The target is TrbI, a type-F conjugative transfer system protein from Enterobacteriaceae: MATFILVSQLVMTMAGWGYLKVTTPEIVVFDMKGTIDLFKEQSARQSLDEEKAQRLTRRFNTALTDSLGDWQSSHNAILLVKPAVISEQTDITQEIRADIARRMQEGQ

The starting binder is a 123-residue nanobody: QVQLVESGGGLAKPGGSLRLSCVATGTEFGILDAGWYRQAPGKDRELVAEITLDGTTNYADSVKGRFTISRDDAKNAVYLQMSDLKSEDTAVYYCNIDAIYESGGDFILADYWGQGTRVTVSS

Predicted complex (target, then binder):
């Protein structure tokens, strides 16, 4: 009797924990303003005419949007932007910035 | 960092041809847009030809139909085929590229210029 009750509680606890882990989306943060400011700062250092600046901005926006969208799809995640988050959460800013460089290199 | 090596300049006769090459070297970068500029003595630098990442080209009116820009992304190279050369084409030619790479978890956007290669067209 007691052994069956203990085993049943352990199984239901593990099943409940597994259900929560699968159904609870991961919360991550991204520094949107800092990333856009980095692009603007670097673009301002270059000798760009209007047409080149527009091409570069379009490439950046596409790479940024696609990188964030693919992250969210791949990870079942809720993405929050700074400064919307007070507590420490997993920060994906560097991973996204590196992915932006890769996507722009590939000519998306 | 990215380094540019220009070659292919020199002396040509009117009506002749030269092919300029610009090879970019470095680790893990991509060329976005690239172009060739020229500066004759006592004049301002001017755009000669530009090629975008997707292959769209743009030429100065003075060289349309005579010069052709191309790129080879596998070699990180940009070329300017110059044909039907004229004395007014005499100048120092500069390669320019826009590049992007990753460093320390950040993207780095920068433009690079070659040191220039002289083209002289005289009879």
């Amino acid at each position: 009797m007691a052994t069956f009750i203990l085993v049943s509680q352990l199984v239901m606890t593990m099943a409940g924990w597994g259900y929560l882990k699968v159904t609870t989306p991961e919360i991550v943060v991204f520094d949107m303003k800092g990333t856009i400011d980095l692009f603007k700062e670097q673009s301002a250092r270059q000798s760009l005419d209007e047409e080149k600046a527009q091409r570069l901005t379009r490439r950046f926006n596409t790479a940024l949007t696609d990188s964030l969208g693919d992250w969210q799809s791949s990870h079942n995640a809720i993405l929050l932007v700074k400064p919307a988050v007070i507590s420490e959460q997993t920060d994906i800013t560097q991973e996204i910035r590196a992915d932006i460089a890769r996507r722009m290199q590939e000519g998306q | 960092q990215v380094q540019l090596v220009e070659s292919g300049g020199g002396l040509a006769k009117p009506g002749g041809s030269l092919r300029l090459s610009c090879v970019a070297t470095g680790t893990e970068f991509g060329i976005l847009d690239a172009g060739w500029y020229r500066q004759a003595p006592g004049k301002d630098r001017e755009l000669v030809a530009e090629i975008t990442l997707d292959g769209t080209t743009n030429y100065a009116d003075s060289v349309k139909g005579r010069f052709t820009i191309s790129r080879d992304d596998a070699k990180n190279a940009v070329y300017l085929q110059m044909s039907d050369l004229k004395s007014e084409d005499t100048a120092v030619y500069y390669c320019n590229i826009d590049a992007i790479y990753e460093s320390g978890g950040d993207f780095i956007l920068a433009d690079y210029w070659g040191q220039g290669t002289r083209v002289t067209v005289s009879s």

The site is mostly helical. Target F39, L56, F60, I100, A101 and M104 offer a nonpolar surface to the binder's CDR3 loop, while the positive K52, R55 and R59 pair with binder D98, E50 and D33. Numbering runs sequentially along each chain, with no antibody scheme. All structures and binding effects here are computed, and none has been tested experimentally.

What's the binding verdict on the first round, binder mutations I108L and L109N?

Result: Unfavorable, with much weaker binding predicted. Binder I108 only grazes target Q42, but L109 rests against F39, Q42 and L56. The variant has no reliable modeled pose, so its contacts are unknown. Placing polar asparagine on a greasy surface is a plausible cause, and the starting sequence remains the working design.

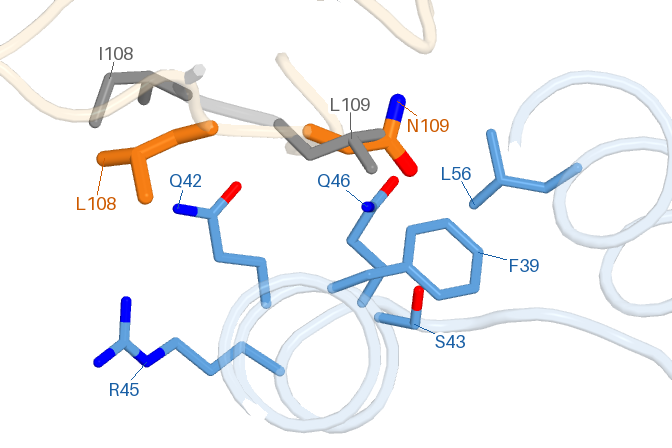
L109N and I108L are overlaid on the earlier pose near target F39, Q42 and L56, with old side chains gray, new ones orange and target residues blue. Each close-up shows one of several predicted models, with close polar atoms joined by dashes; the discussion ignores those that don't recur across predictions.

Is the variant with D33Y, I100L and L109S an improvement or a regression?

Result: A large predicted regression, and it is dropped. In the working design, D33 forms salt bridges with target R55 and R59, and binder I100 contacts target A101, M104 and Q105. Tyrosine removes a complementary charge, and serine removes most of L109's nonpolar bulk. Either could hurt, but the variant cannot be placed with confidence.

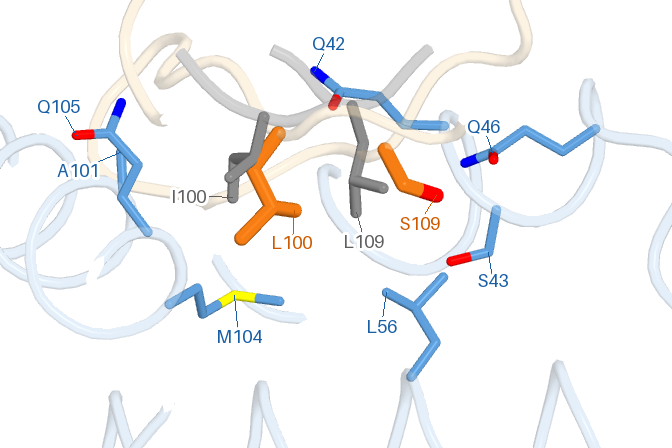
L109S and I100L are overlaid on the earlier pose beside target Q42, L56, A101 and M104.

What does L53K mean for binding?

Result: Enhanced binding is predicted. This CDR2 leucine lies against target G107. Lysine keeps that contact and adds a hydrogen bond to the backbone of target Q105. Backbone carbonyls are often exposed at the end of a helix, which may explain why a long side chain tipped with an amine suits this spot. K53 joins the working design.

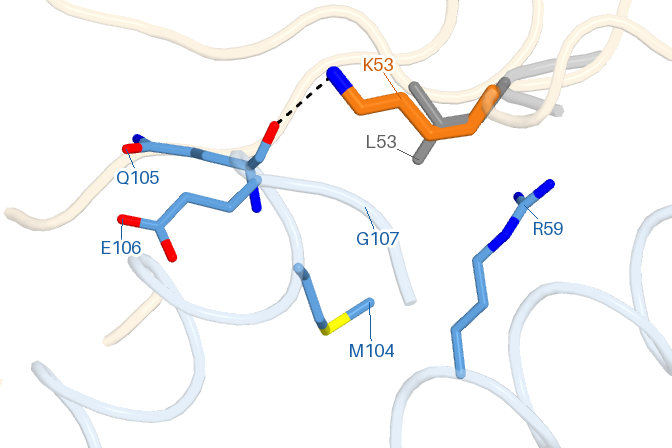
L53K is shown with target Q105, E106 and G107.

Does F29L weaken or strengthen the association?

Result: Neither, by prediction. Phenylalanine and leucine at this CDR1 position both just brush target Q105, so there seems to be little interaction to gain or lose. The working design keeps F29.

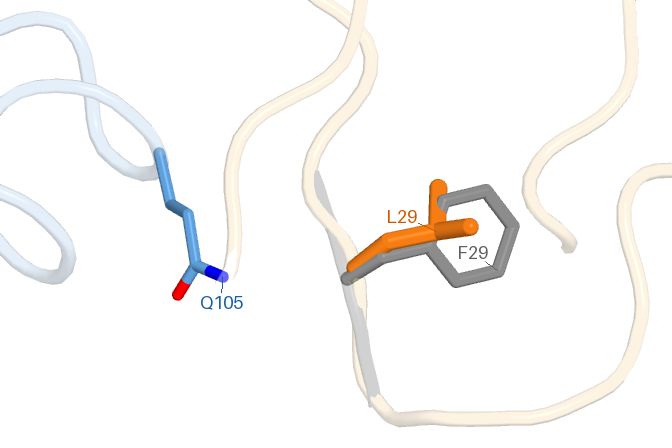
F29L appears beside target Q105.

Does G30F tend to improve or spoil binding?

Result: It is predicted to spoil it, so G30 stays. Glycine in CDR1 hardly reaches target Q105, whereas phenylalanine presses against it. Elsewhere, binder E50 now sits close to target E51, another negative charge. The bulky ring may shift the binder unfavorably, costing more than its contact is worth.

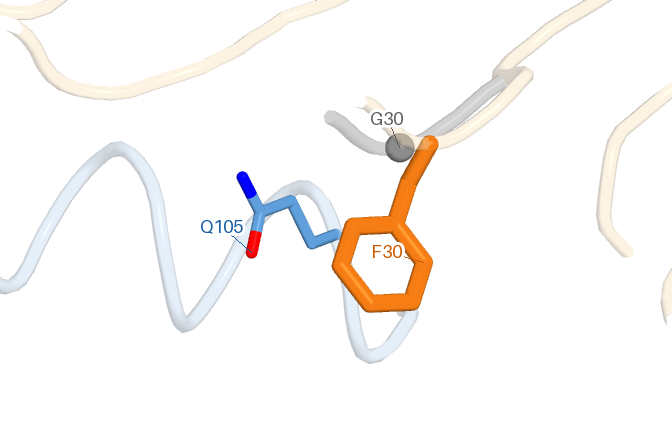
G30F is drawn next to target Q105.

Would the binder do better or worse after E50A, D106N and L109R?

Result: Far worse in the predictions, with no dependable pose, and the variant is discarded. The mutations remove the acids that pair binder E50 with target R55 and binder D106 with target R97. They also put a charge where L109 meets target F39. All three make the binder more positive against an arginine-rich site, but their effects cannot be separated.

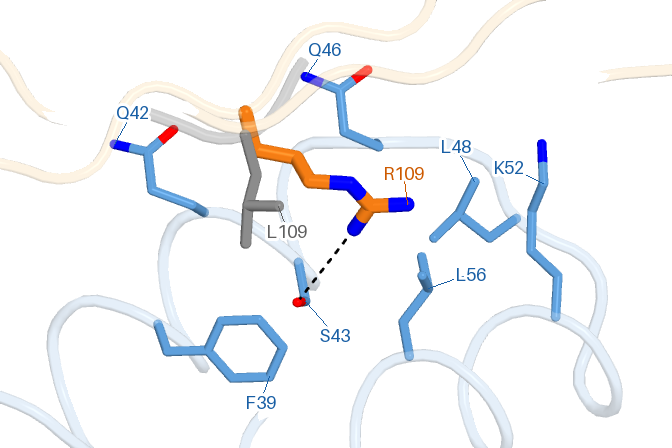
L109R is shown among target F39, Q42, K52 and L56.

What's the verdict on K53Y, I100Y and L109M together?

Result: Strongly unfavorable for predicted binding, so none is kept. Binder K53 loses the amine that suits the target Q105 backbone, and a large ring replaces binder I100 against target A101 and M104. Methionine keeps position 109 nonpolar but alters its shape. Crowding is possible, though there is no trustworthy pose to confirm it.

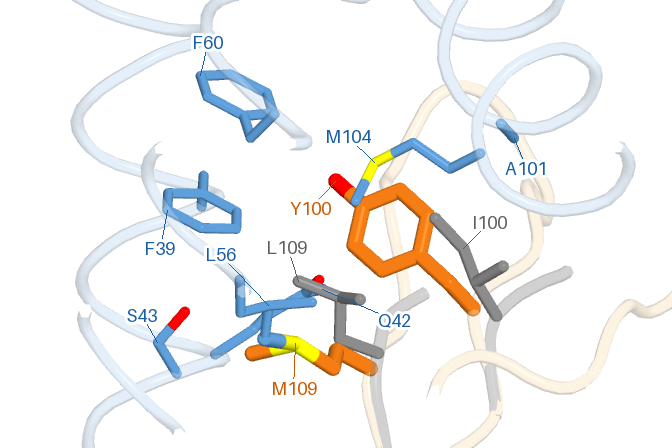
L109M and I100Y appear with target F39, L56, A101 and M104.

Are T52Q and I100V a step forward or back from the working design?

Result: A step forward in predicted binding, and both are adopted. Glutamine in CDR2 leans on target R55 as threonine did. Valine, one carbon smaller than isoleucine, retains the contacts with target A101, M104 and Q105, including a backbone hydrogen bond to Q105. Binder K53 gains contact with target Q105 and E106, while L109 trades packing against target Q42 for M104. The interface may settle more comfortably, though this round cannot credit either mutation alone.

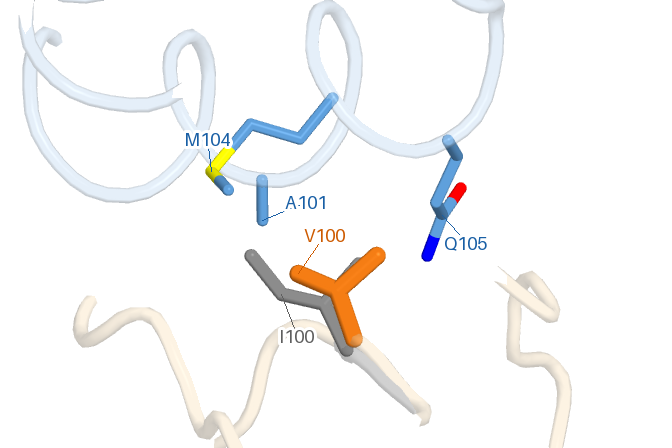
I100V is shown against target A101, M104 and Q105.

What is the binding consequence of Q52E?

Result: Predicted binding is essentially unaltered, and Q52 stays. Glutamate keeps the contact with target R55 and adds a salt bridge, while binder K53 loses its packing against target Q105 and E106. Since R55 already has acidic partners on the binder, another may add little.

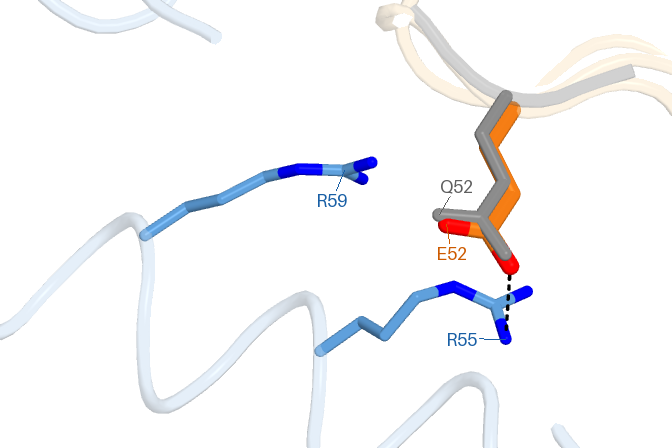
Q52E is drawn with target R55 and R59.

Do E28N, F107M and A110I strengthen or weaken the association?

Result: They are predicted to weaken it greatly and are rejected. Binder F107 nestles among target T35, L38, F39, Q42, F60, R97, I100 and A101. Methionine keeps the backbone hydrogen bond to Q42 but packs only against F39, F60, I100 and A101. Binder N28 gains a backbone hydrogen bond to target Q105, and position 110 still only skims target Q46. Losing the broad aromatic ring is the likeliest cause, although it is not tested alone.

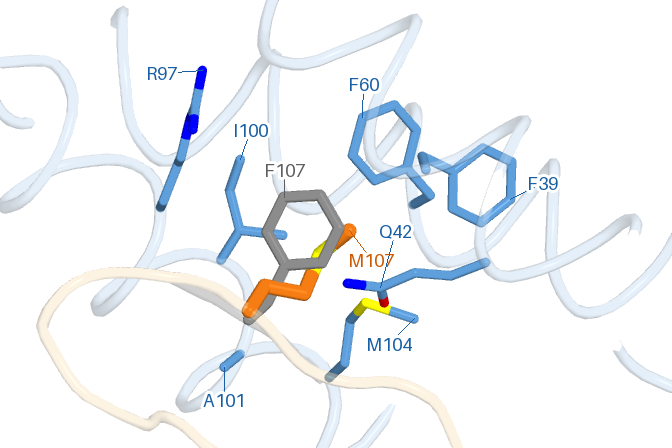
F107M is shown among target F39, F60, I100 and A101.

Are E102Y, D106E and D111S likely to improve or spoil binding?

Result: They are expected to spoil it badly, and the working design stands. Tyrosine keeps binder position 102 against target A98, adding contact with R97 and a hydrogen bond to Q94. However, D106E loses the salt bridge to target R97 and most contact with L38, and S111 scarcely reaches target Q46. Binder V100 also loses packing against target A101 and Q105. These losses along CDR3 appear to outweigh the gains.

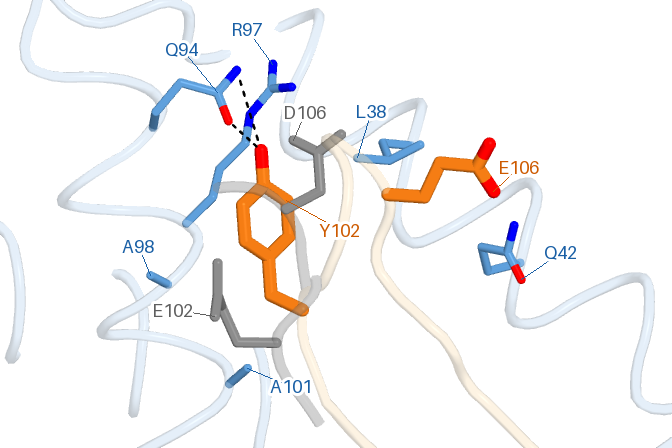
E102Y and D106E appear near target L38, Q94, R97 and A98.

Would binding be better or worse after G105R?

Result: Neither, as it is predicted to be similar. This CDR3 glycine sits at the fringe of target Q94, R97 and A98. Arginine makes firmer contact with Q94, but binder K53 loses packing against target Q105 and E106. The changes may offset each other, and glycine is retained.

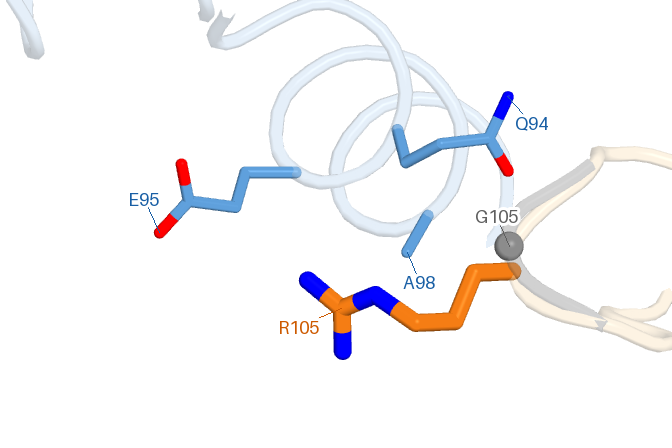
G105R is drawn beside target Q94, E95 and A98.

What's the binding verdict on G30S?

Result: Indifferent, with no real change predicted. Serine settles against target Q105, which glycine hardly touches, and binder D54 and D111 gain hydrogen bonds with target Q108 and S47, respectively. A small side chain seems better tolerated here than phenylalanine, but the contacts do not explain why no benefit follows. The mutation is not kept.

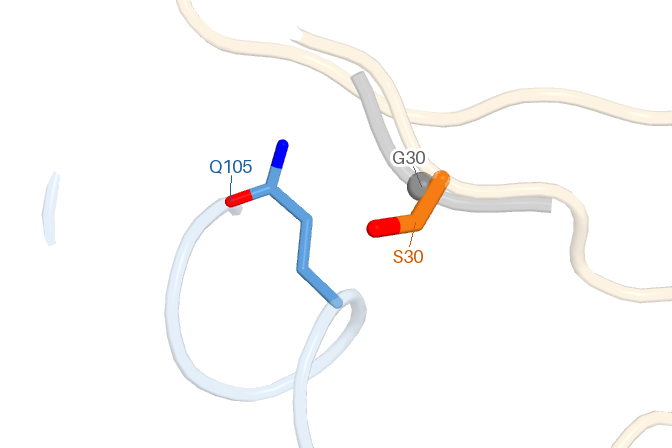
G30S is shown next to target Q105.

Is the V100I and L109P variant an improvement or a regression?

Result: A severe predicted regression, with no credible pose, so it is set aside. Isoleucine at binder position 100 was tolerated earlier, which points suspicion at proline. L109 contacts target F39, L56 and M104 and makes a backbone hydrogen bond to Q42. Proline has less reach, restricts the loop and has no backbone NH to donate.

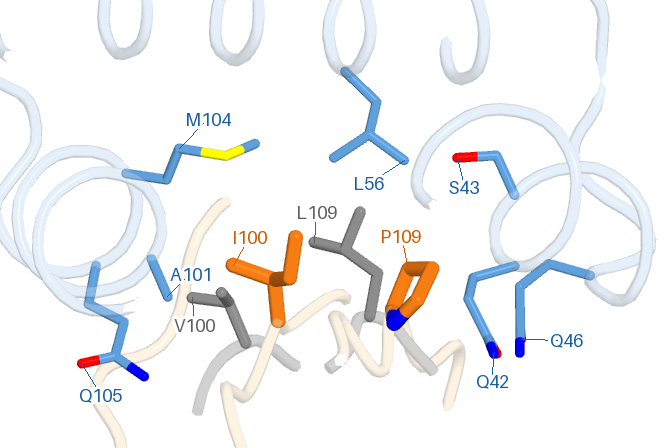
L109P and V100I appear with target Q42, L56, A101 and M104.

How do F29L, G30T and D106S affect binding?

Result: Predicted binding is enhanced, and all three enter the working design. Threonine rests on target Q105 more fully than glycine, while L29 has no lasting target contact. Serine gives up the salt bridge to target R97 and most contact with L38. Elsewhere, binder L32 moves from target M104 to R59, K53 hydrogen bonds to the backbone of target G107, and D54 gains a backbone hydrogen bond to target Q108. F29L alone was neutral, so the gain may come from the other mutations or the combination.

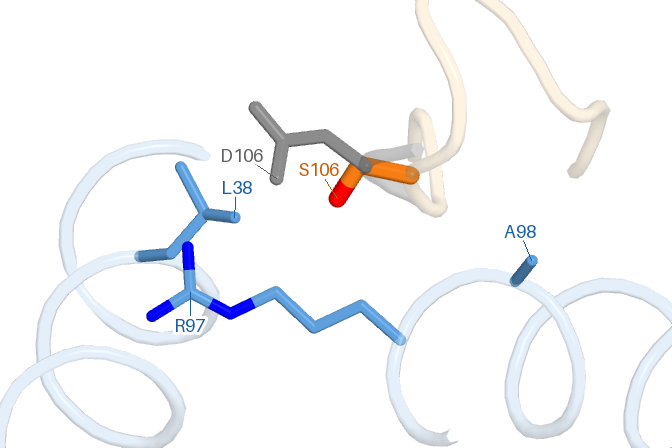
D106S is shown with target L38, R97 and A98.

Does the reversion Q52T weaken or strengthen the association?

Result: It is predicted to do neither, and Q52 remains. Both side chains lie against target R55. This suggests that I100V drove the earlier gain it shared with T52Q, although the surrounding sequence has since changed.

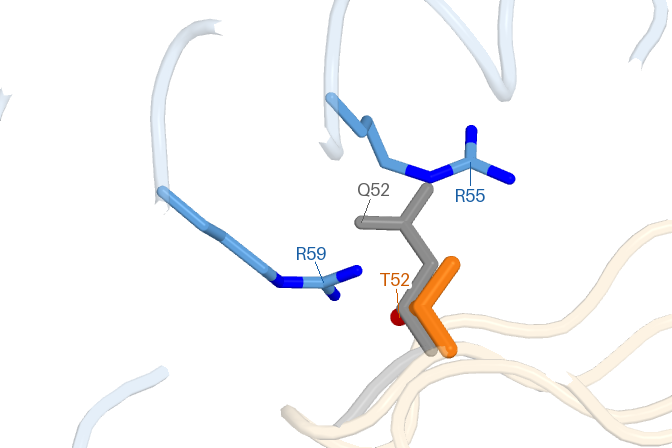
Q52T is drawn beside target R55 and R59.

The best design carries F29L, G30T, T52Q, L53K, I100V and D106S, and is predicted to bind far better than the start, with a confidently modeled interface: QVQLVESGGGLAKPGGSLRLSCVATGTELTILDAGWYRQAPGKDRELVAEIQKDGTTNYADSVKGRFTISRDDAKNAVYLQMSDLKSEDTAVYYCNIDAVYESGGSFILADYWGQGTRVTVSS

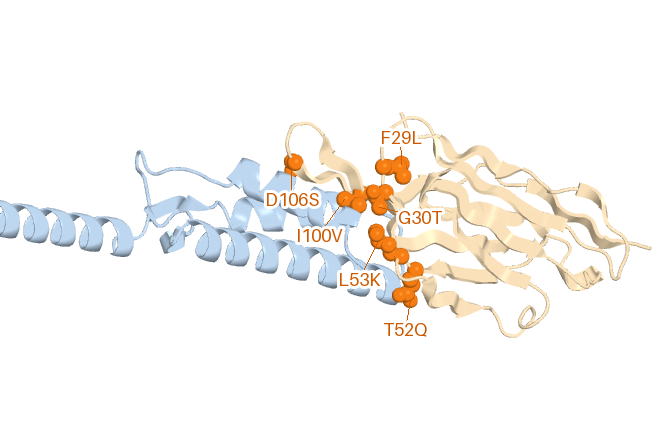
The whole final complex shows the target in pale blue and the binder in pale orange, with side chains that differ from the start as orange spheres.

For this target, the predictions favor a nonpolar CDR3 core: aromatic F107 against target F39, F60 and their neighbors, leucine at 109 against F39, L56 and M104, and compact valine at 100 against M104 and Q105. Every variant that replaces F107 or L109 fares far worse, though always alongside other mutations.

Around that core, the favored design keeps acidic D33, E50 and D98 facing target K52, R55 and R59. Lysine at binder position 53, the one mutation predicted to help on its own, supplies hydrogen bonds to the backbone near the target's C-terminus. Binder position 30 accepts small residues, and position 52 accepts threonine, glutamine or glutamate. Binder position 106 can be serine, so its salt bridge appears dispensable.

The predictions argue against a bulky ring at binder position 30 and, less directly, against disturbing F107 or L109, enlarging position 100, or removing the acids that face target R55. They also give no reason to chase contacts for their own sake, since an extra salt bridge or hydrogen bond can leave expected binding unchanged.